The target is an Xcc1710-like domain-containing protein from Pseudomonadota.

Target sequence: MKFSQDLNQATYKITAQEDQRIRVNNQWQTQSFIITPNALVEHWSVPHIQSLQANDCTTLLAHQPEVVILGTGQRQHFPEPVILKQFIQQNIGVEIMNTAAACRTFNILVGEGRHVVAGIILD

Starting binder sequence: MSLEELEELARRAGPPFEKLAAQAIAAFLRENGEDSSEVIRAYGVDIDSDVSAEEKAEFLRRALGLD

A model of the two together, with the target as the first chain:
Amino acid sequence: MKFSQDLNQATYKITAQEDQRIRVNNQWQTQSFIITPNALVEHWSVPHIQSLQANDCTTLLAHQPEVVILGTGQRQHFPEPVILKQFIQQNIGVEIMNTAAACRTFNILVGEGRHVVAGIILD
Amino acid sequence: MSLEELEELARRAGPPFEKLAAQAIAAFLRENGEDSSEVIRAYGVDIDSDVSAEEKAEFLRRALGLD
Repeated sequence: MKFSQDLNQATYKITAQEDQRIRVNNQWQTQSFIITPNALVEHWSVPHIQSLQANDCTTLLAHQPEVVILGTGQRQHFPEPVILKQFIQQNIGVEIMNTAAACRTFNILVGEGRHVVAGIILD
Repeated sequence: MSLEELEELARRAGPPFEKLAAQAIAAFLRENGEDSSEVIRAYGVDIDSDVSAEEKAEFLRRALGLD
């Protein structure tokens, strides 16, 4: 038996993107946020990739991800690898991409029924 | 850096960095005037960034060296 309804039970999806704001369901986000299939944290205190610290990654892990997406802003940027140590140690996939690509990937993975946790930076 | 070195790095990266490794390979191929379209399609990656293959590879090396 297929569980296609379980794949469609996600509460949150990204419905539009503009340069300085991203629409989640019916609400525009103008600051960095965390999004999962079932949670939205509207004020993620990471205004740009250079601000990312280990405790911000602990916050993402608290949502118990199968995979983490990091949308790094207008362009792909890499944090210092030590910041990502917890993901590596727990063998949790971390995909690093610009924010536009991250939003598209989030919607795809949610549609596949994956428990994706995305940290989306708006810089 | 050679393609052989980058492919070895990609094999070692494993699930945490699989798509980033694919991005690095695709970027390397494009930078050397070779066809990257198969890698792009296979992994669904976006390589239209200013970040070079060597920069991606260096991040992977540093990430894999964490103990």

All structures and binding outcomes described here come from computation, and none from laboratory measurement.

What does Lys19→Leu, in the second helix of the starting binder, do?

Prediction: The mutant comes out far ahead. Lys19 forms a salt bridge with the target's Glu95, which lies in a strand. Leucine gives up the charge pairing but still rests against Glu95, and binder residues 18, 19 and 20 gain backbone hydrogen bonds to it. These bonds plausibly outweigh both the salt bridge and a lost contact between binder Phe59 and target Leu84. This mutant becomes the parent sequence, the best design so far and the basis for comparison.

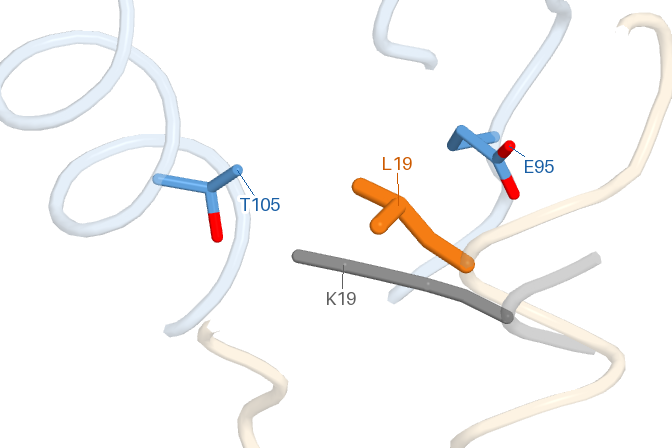
Lys19→Leu beside target Glu95 and Thr105, with the old side chain in gray, the new one in orange and target residues in blue. Only one of the repeated predictions is pictured each time, with dashes for its possible hydrogen bonds; only those that persist from model to model count as bonds in the text.

How does the binder fare with Leu19→Asn/Leu20→Lys?

Prediction: It falls far behind, and the parent sequence stays. Both leucines make backbone hydrogen bonds to target Glu95, and Leu20 also lies against target Phe78. The mutant cannot be placed reliably on the target, so its contacts are unknown. A charged side chain may be a poor substitute for leucine beside that aromatic ring, but the two replacements cannot be judged separately.

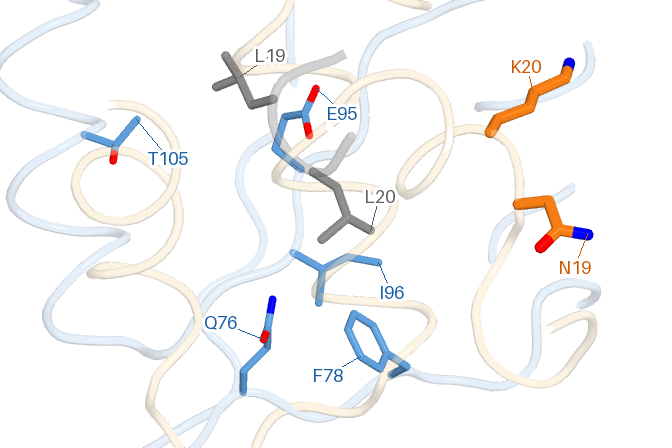
Leu19→Asn/Leu20→Lys laid onto the parent's pose, with target Gln76, Phe78, Glu95, Ile96 and Thr105.

What follows from Asp46→Phe/Ala63→Trp, in a binder loop and the fourth helix respectively?

Prediction: Modelled binding is greatly reduced, and neither replacement is kept. In the parent sequence, Asp46 touches target Ala101 and forms a salt bridge with target Arg104, while Ala63 sits against target Pro81. No dependable bound arrangement emerges for the mutant. Removing the acidic group, crowding the interface with large rings, or both could be responsible.

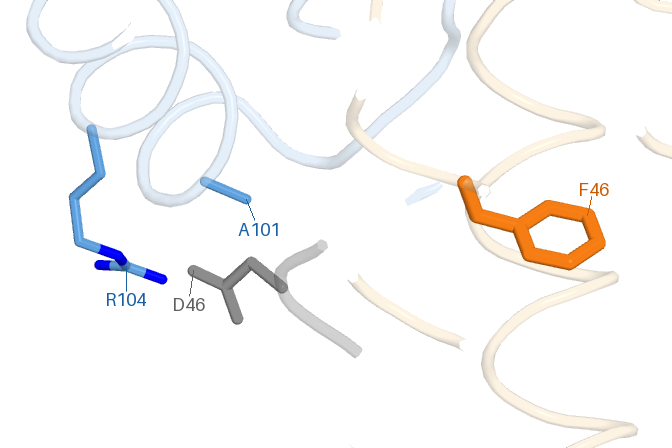
Asp46→Phe superimposed on the parent's pose, near target Ala101 and Arg104.

What happens with the single loop replacement Phe17→Ile?

Prediction: The mutant trails the parent sequence by a wide margin and is dropped. Phe17 nestles against the target's hydrophobic Ile88 and Val94, whereas the isoleucine version has no convincing position on the target. Both side chains are nonpolar, which suggests that this site needs the reach or flat shape of the ring as well as its hydrophobicity.

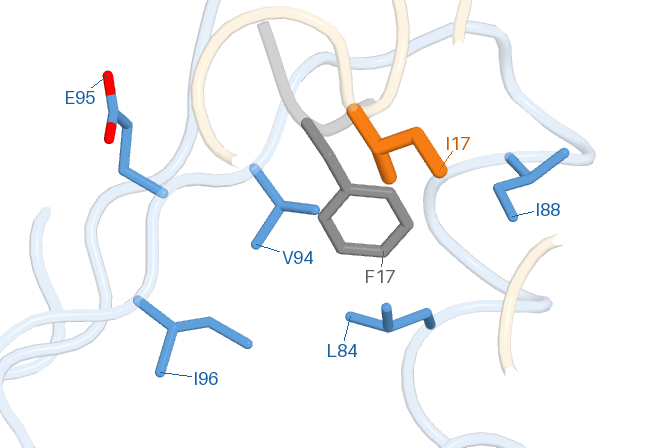
Phe17→Ile among target Leu84, Ile88, Val94, Glu95 and Ile96.

How does Lys56→Phe/Arg62→Lys, in the binder's fourth helix, compare?

Prediction: It comes out far behind, so the parent sequence stands. Phe56 keeps the lysine's contact with target Phe78 but loses its hydrogen bond to target Gln76. Lys62 still meets target Pro81 but lacks the arginine's salt bridge to target Glu80. Binder Phe59 regains contact with target Leu84. A rigid ring may fit poorly at position 56, though these contacts do not settle which change causes the drop.

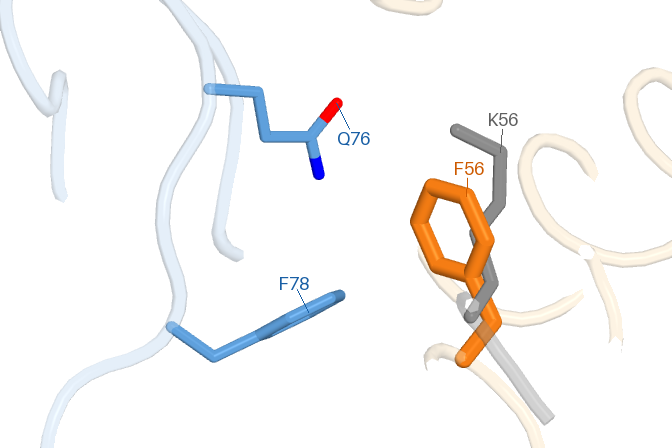
Lys56→Phe next to target Gln76 and Phe78.

What is the effect of Leu19→Tyr/Asp46→Pro?

Prediction: Computed binding is reduced, and the pair is discarded. Tyr19 still leans on target Glu95, but without the backbone hydrogen bond that Leu19 makes. Pro46 touches target Arg104, yet has no charge for a salt bridge and loses the contact with target Ala101. Each site gives up a polar interaction, and either loss could contribute.

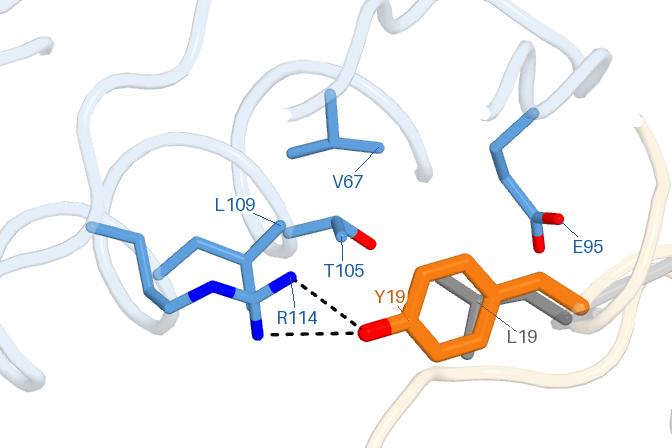
Leu19→Tyr with target Val67, Glu95, Thr105, Leu109 and Arg114.

Where does Pro16→Tyr/Arg62→Lys leave the binder?

Prediction: This mutant comes out ahead and becomes the parent sequence. In its loop, Tyr16 preserves the proline's contact with target Ile88 and its backbone-to-backbone hydrogen bond with target Val94, and it hydrogen-bonds to target Asn91, which proline only touches. Lys62 loses the salt bridge to target Glu80 and merely grazes target Pro81. Elsewhere, binder Asp50 and Phe59 gain contacts with target Arg75 and Leu84 respectively, while binder Pro15 and Ala63 ease away from target Asn91 and Pro81. Neither replacement can take sole credit, but the Glu80 salt bridge appears dispensable.

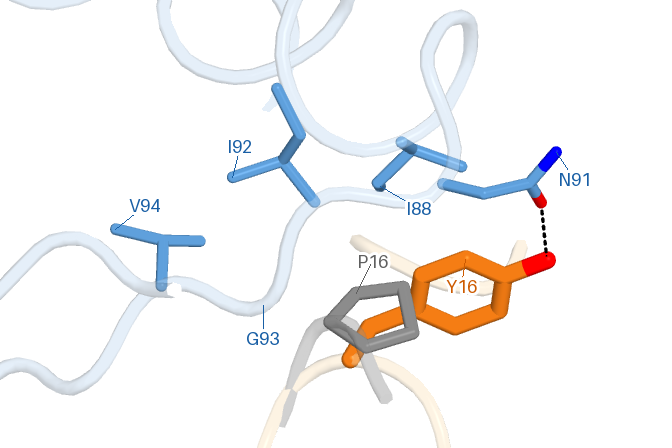
Pro16→Tyr alongside target Ile88, Asn91, Ile92, Gly93 and Val94.

What does Asp46→Leu do on its own?

Prediction: Expected binding is sharply reduced, and Asp46 stays. The aspartate lies against target Ala101 and pairs with the positive charge of target Arg104; with leucine, no trustworthy complex is found. Leucine is broadly similar in size and branching but has no polar group, so this part of the target seems to favor the carboxylate's charge or hydrogen bonding.

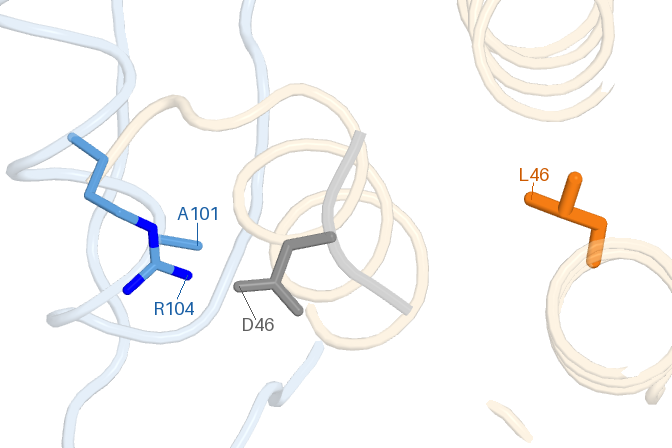
Asp46→Leu overlaid on the parent's pose, beside target Ala101 and Arg104.

How does the design respond to Leu19→His/Phe59→Leu?

Prediction: It ends up far behind the parent sequence, which is retained. Leu19 holds a backbone hydrogen bond to target Glu95, and Phe59 reaches from the fourth helix into a hydrophobic patch formed by target Phe78, Pro81, Leu84 and Ile96. The mutant's placement is too uncertain to give contacts. The smaller leucine may underfill that patch, although histidine could share the blame.

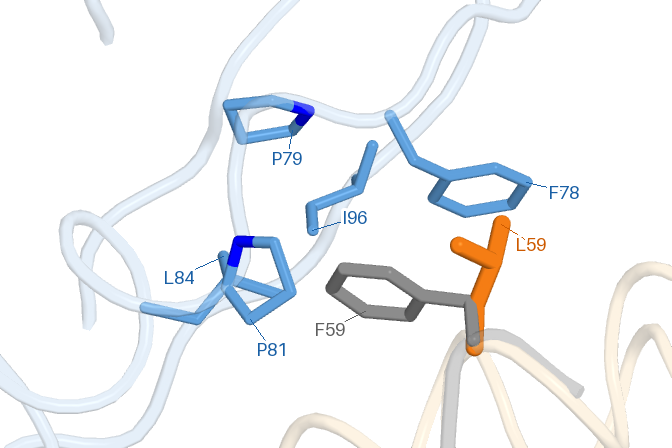
Phe59→Leu facing target Phe78, Pro79, Pro81, Leu84 and Ile96.

And what about Phe59→Glu alone?

Prediction: Modelled binding is greatly reduced, so Phe59 remains. The parent's ring lies among target Phe78, Pro81, Leu84 and Ile96, while the glutamate mutant finds no reliable way to sit on the target. Burying a charge among nonpolar side chains strips it of water without supplying a partner, a likely reason for the loss.

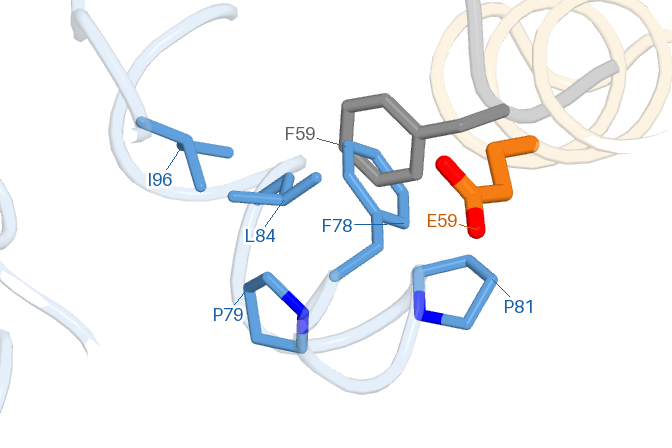
Phe59→Glu with target Phe78, Pro79, Pro81, Leu84 and Ile96.

What comes of Tyr16→Phe, which removes a hydroxyl group from the binder?

Prediction: Computed binding is essentially unchanged, and the parent sequence keeps Tyr16. Phenylalanine maintains the contact with target Ile88 and the backbone pairing with target Val94, losing only the hydrogen bond to target Asn91. That bond therefore seems to add little, perhaps because water can satisfy the same groups.

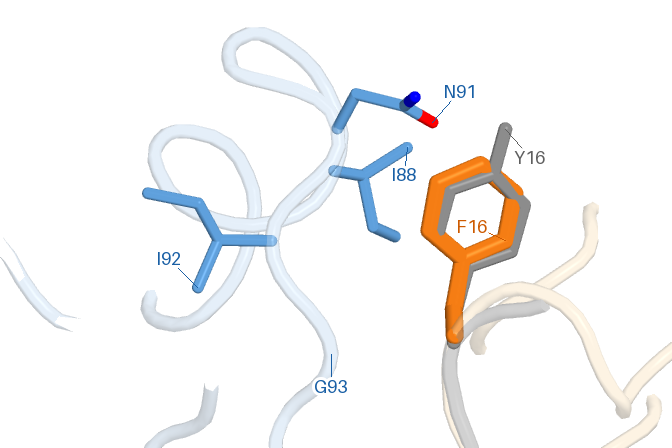
Tyr16→Phe near target Ile88, Asn91, Ile92 and Gly93.

How does Leu19→His fare by itself?

Prediction: It comes out behind and is not carried forward. Like leucine, His19 touches target Glu95 and makes a backbone hydrogen bond to it. It also reaches target Met97, and binder Gln23 gains a hydrogen bond to the backbone of target Ile96, so the contacts do not explain the decline. The setback is milder than with Leu19→His/Phe59→Leu, implying that Phe59→Leu adds its own cost in that pair.

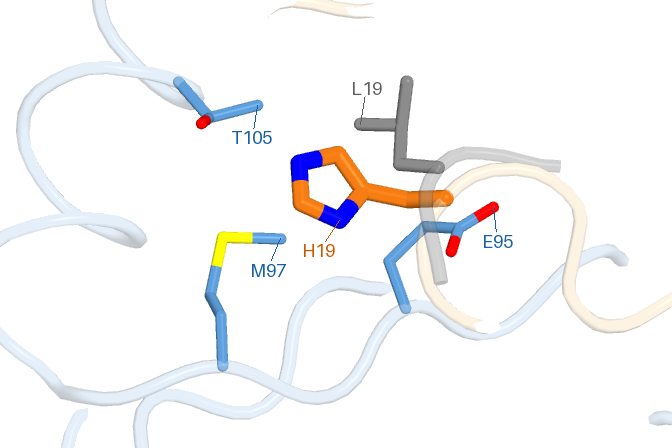
Leu19→His beside target Glu95, Met97 and Thr105.

What is the result of Val51→Thr/Ala63→Leu?

Prediction: Expected binding is reduced, leaving the parent sequence as it is. In its loop, Thr51 stays against target Phe78 and turns the valine's contact with target Gln76 into a hydrogen bond. Ala63 only brushes target Pro81 and Ile88, whereas Leu63 presses on target Leu84 and Ile88. Binder Tyr16 meanwhile trades target Ile88 for contacts with Asn91 and Gly93, binder Phe17 loses target Leu84, and binder Phe59 gains target Pro79. Leucine may be displacing its neighbors from the target's helix, though a cost from the more polar threonine is also possible.

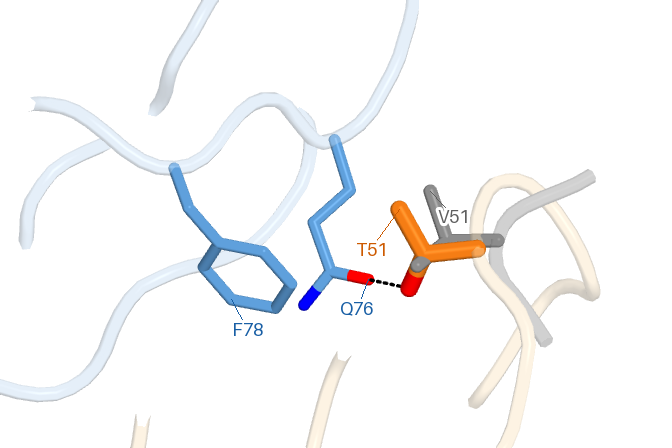
Val51→Thr next to target Gln76 and Phe78.

What happens with Tyr16→Val?

Prediction: Modelled binding is improved, and Val16 enters the parent sequence. Valine keeps the contact with target Ile88 and the backbone bond with target Val94, and rests against target Asn91 instead of hydrogen-bonding to it. Binder Pro15 and Ala63 regain their respective contacts with target Asn91 and Pro81. A compact side chain that branches near the backbone favors an extended conformation, which may suit pairing with the target's strand.

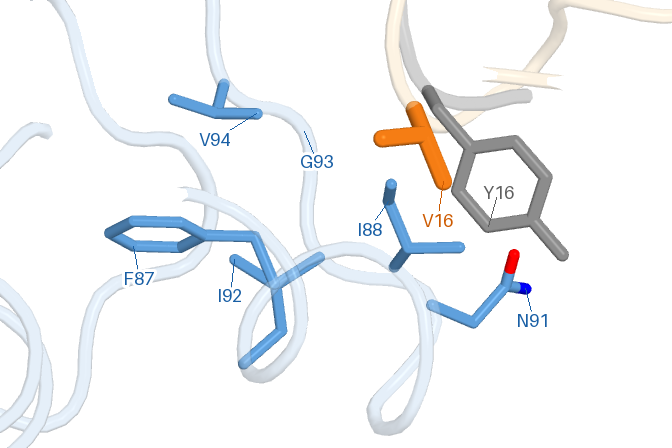
Tyr16→Val among target Phe87, Ile88, Asn91, Ile92, Gly93 and Val94.

How do the loop replacements Val16→Leu/Ser49→Asn compare?

Prediction: The mutant is about level with the parent sequence and is not adopted. Leu16 reproduces the valine's interactions with target Ile88, Asn91 and Val94. Ser49 hydrogen-bonds to target Gln76, while Asn49 has no lasting partner on the target. Binder Pro15 and Phe17 also lose touch with target Asn91 and Leu84 respectively. Both positions appear tolerant, unless opposing effects cancel.

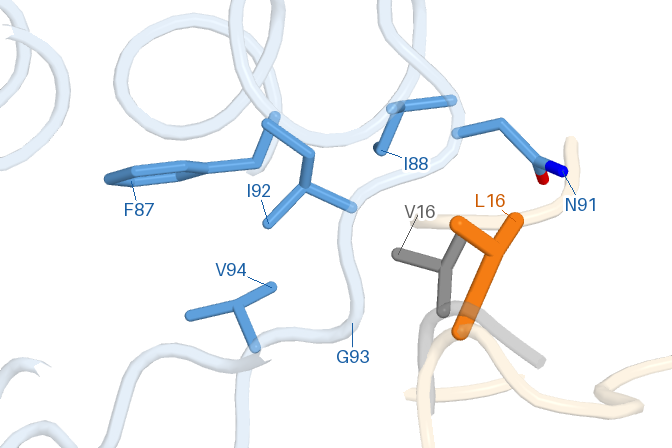
Val16→Leu with target Phe87, Ile88, Asn91, Ile92, Gly93 and Val94.

What does Gly44→Asn/Lys56→Ile do?

Prediction: The mutant comes out ahead, and both replacements are kept. Gly44, in a loop, makes no consistent contact, but Asn44 reaches Ile108 on a target helix. Ile56 gives up the lysine's hydrogen bond to target Gln76 and stays against target Phe78. The gain could reflect the wider interface, a compact nonpolar neighbor for Phe78, or both.

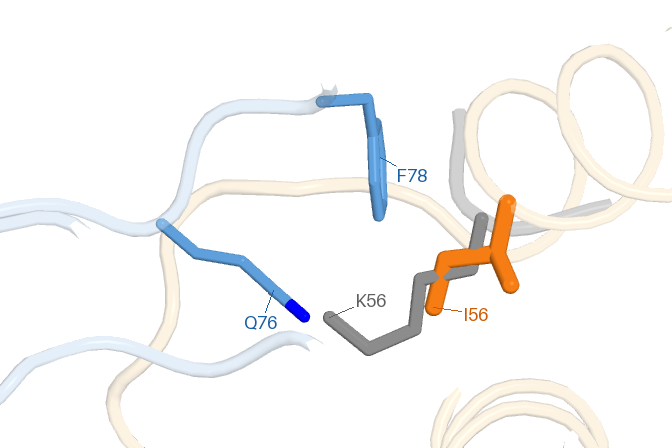
Lys56→Ile beside target Gln76 and Phe78.

Which design is best overall?

It carries Pro16→Val/Lys19→Leu/Gly44→Asn/Lys56→Ile/Arg62→Lys. It comes out far ahead of the starting binder in the prediction, and its interface is modelled with confidence.

Final binder sequence: MSLEELEELARRAGPVFELLAAQAIAAFLRENGEDSSEVIRAYNVDIDSDVSAEEIAEFLRKALGLD

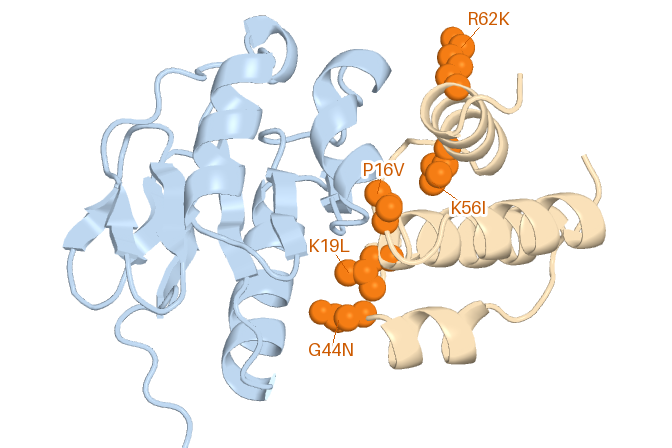
The whole final complex, with the target in pale blue, the binder in pale orange and side chains that differ from the start as orange spheres.

What does this target want from a binder?

The predictions favor hydrophobic coverage beside backbone hydrogen bonds to the target's strand. Binder Phe17 covers target Leu84, Ile88 and Val94, and binder Phe59 fills the patch at target Phe78, Pro81, Leu84 and Ile96. The binder's nonpolar Leu20, Val51 and Ile56 also gather around that Phe78.

Along the strand, binder position 16 pairs with target Val94, and positions 18 to 20 bond to target Glu95. Valine is preferred to an aromatic ring at 16, where leucine also seems acceptable. At 19, leucine does better than lysine or histidine. Position 46 favors aspartate, which pairs with target Arg104 in earlier designs and hydrogen-bonds to target Asn98 in the final one. Binder Asn44 and Ile56 are supported only as a pair.

The predictions argue against trading either phenylalanine for a smaller aliphatic side chain, putting a negative charge at 59, or making 46 nonpolar. Lysine at 20, phenylalanine at 56 and bulky residues at 63 are suspect, though each appears only in double mutants. Extra contacts alone are a poor guide, since a design can add a hydrogen bond and fall behind in the prediction, or give up a salt bridge and come out ahead.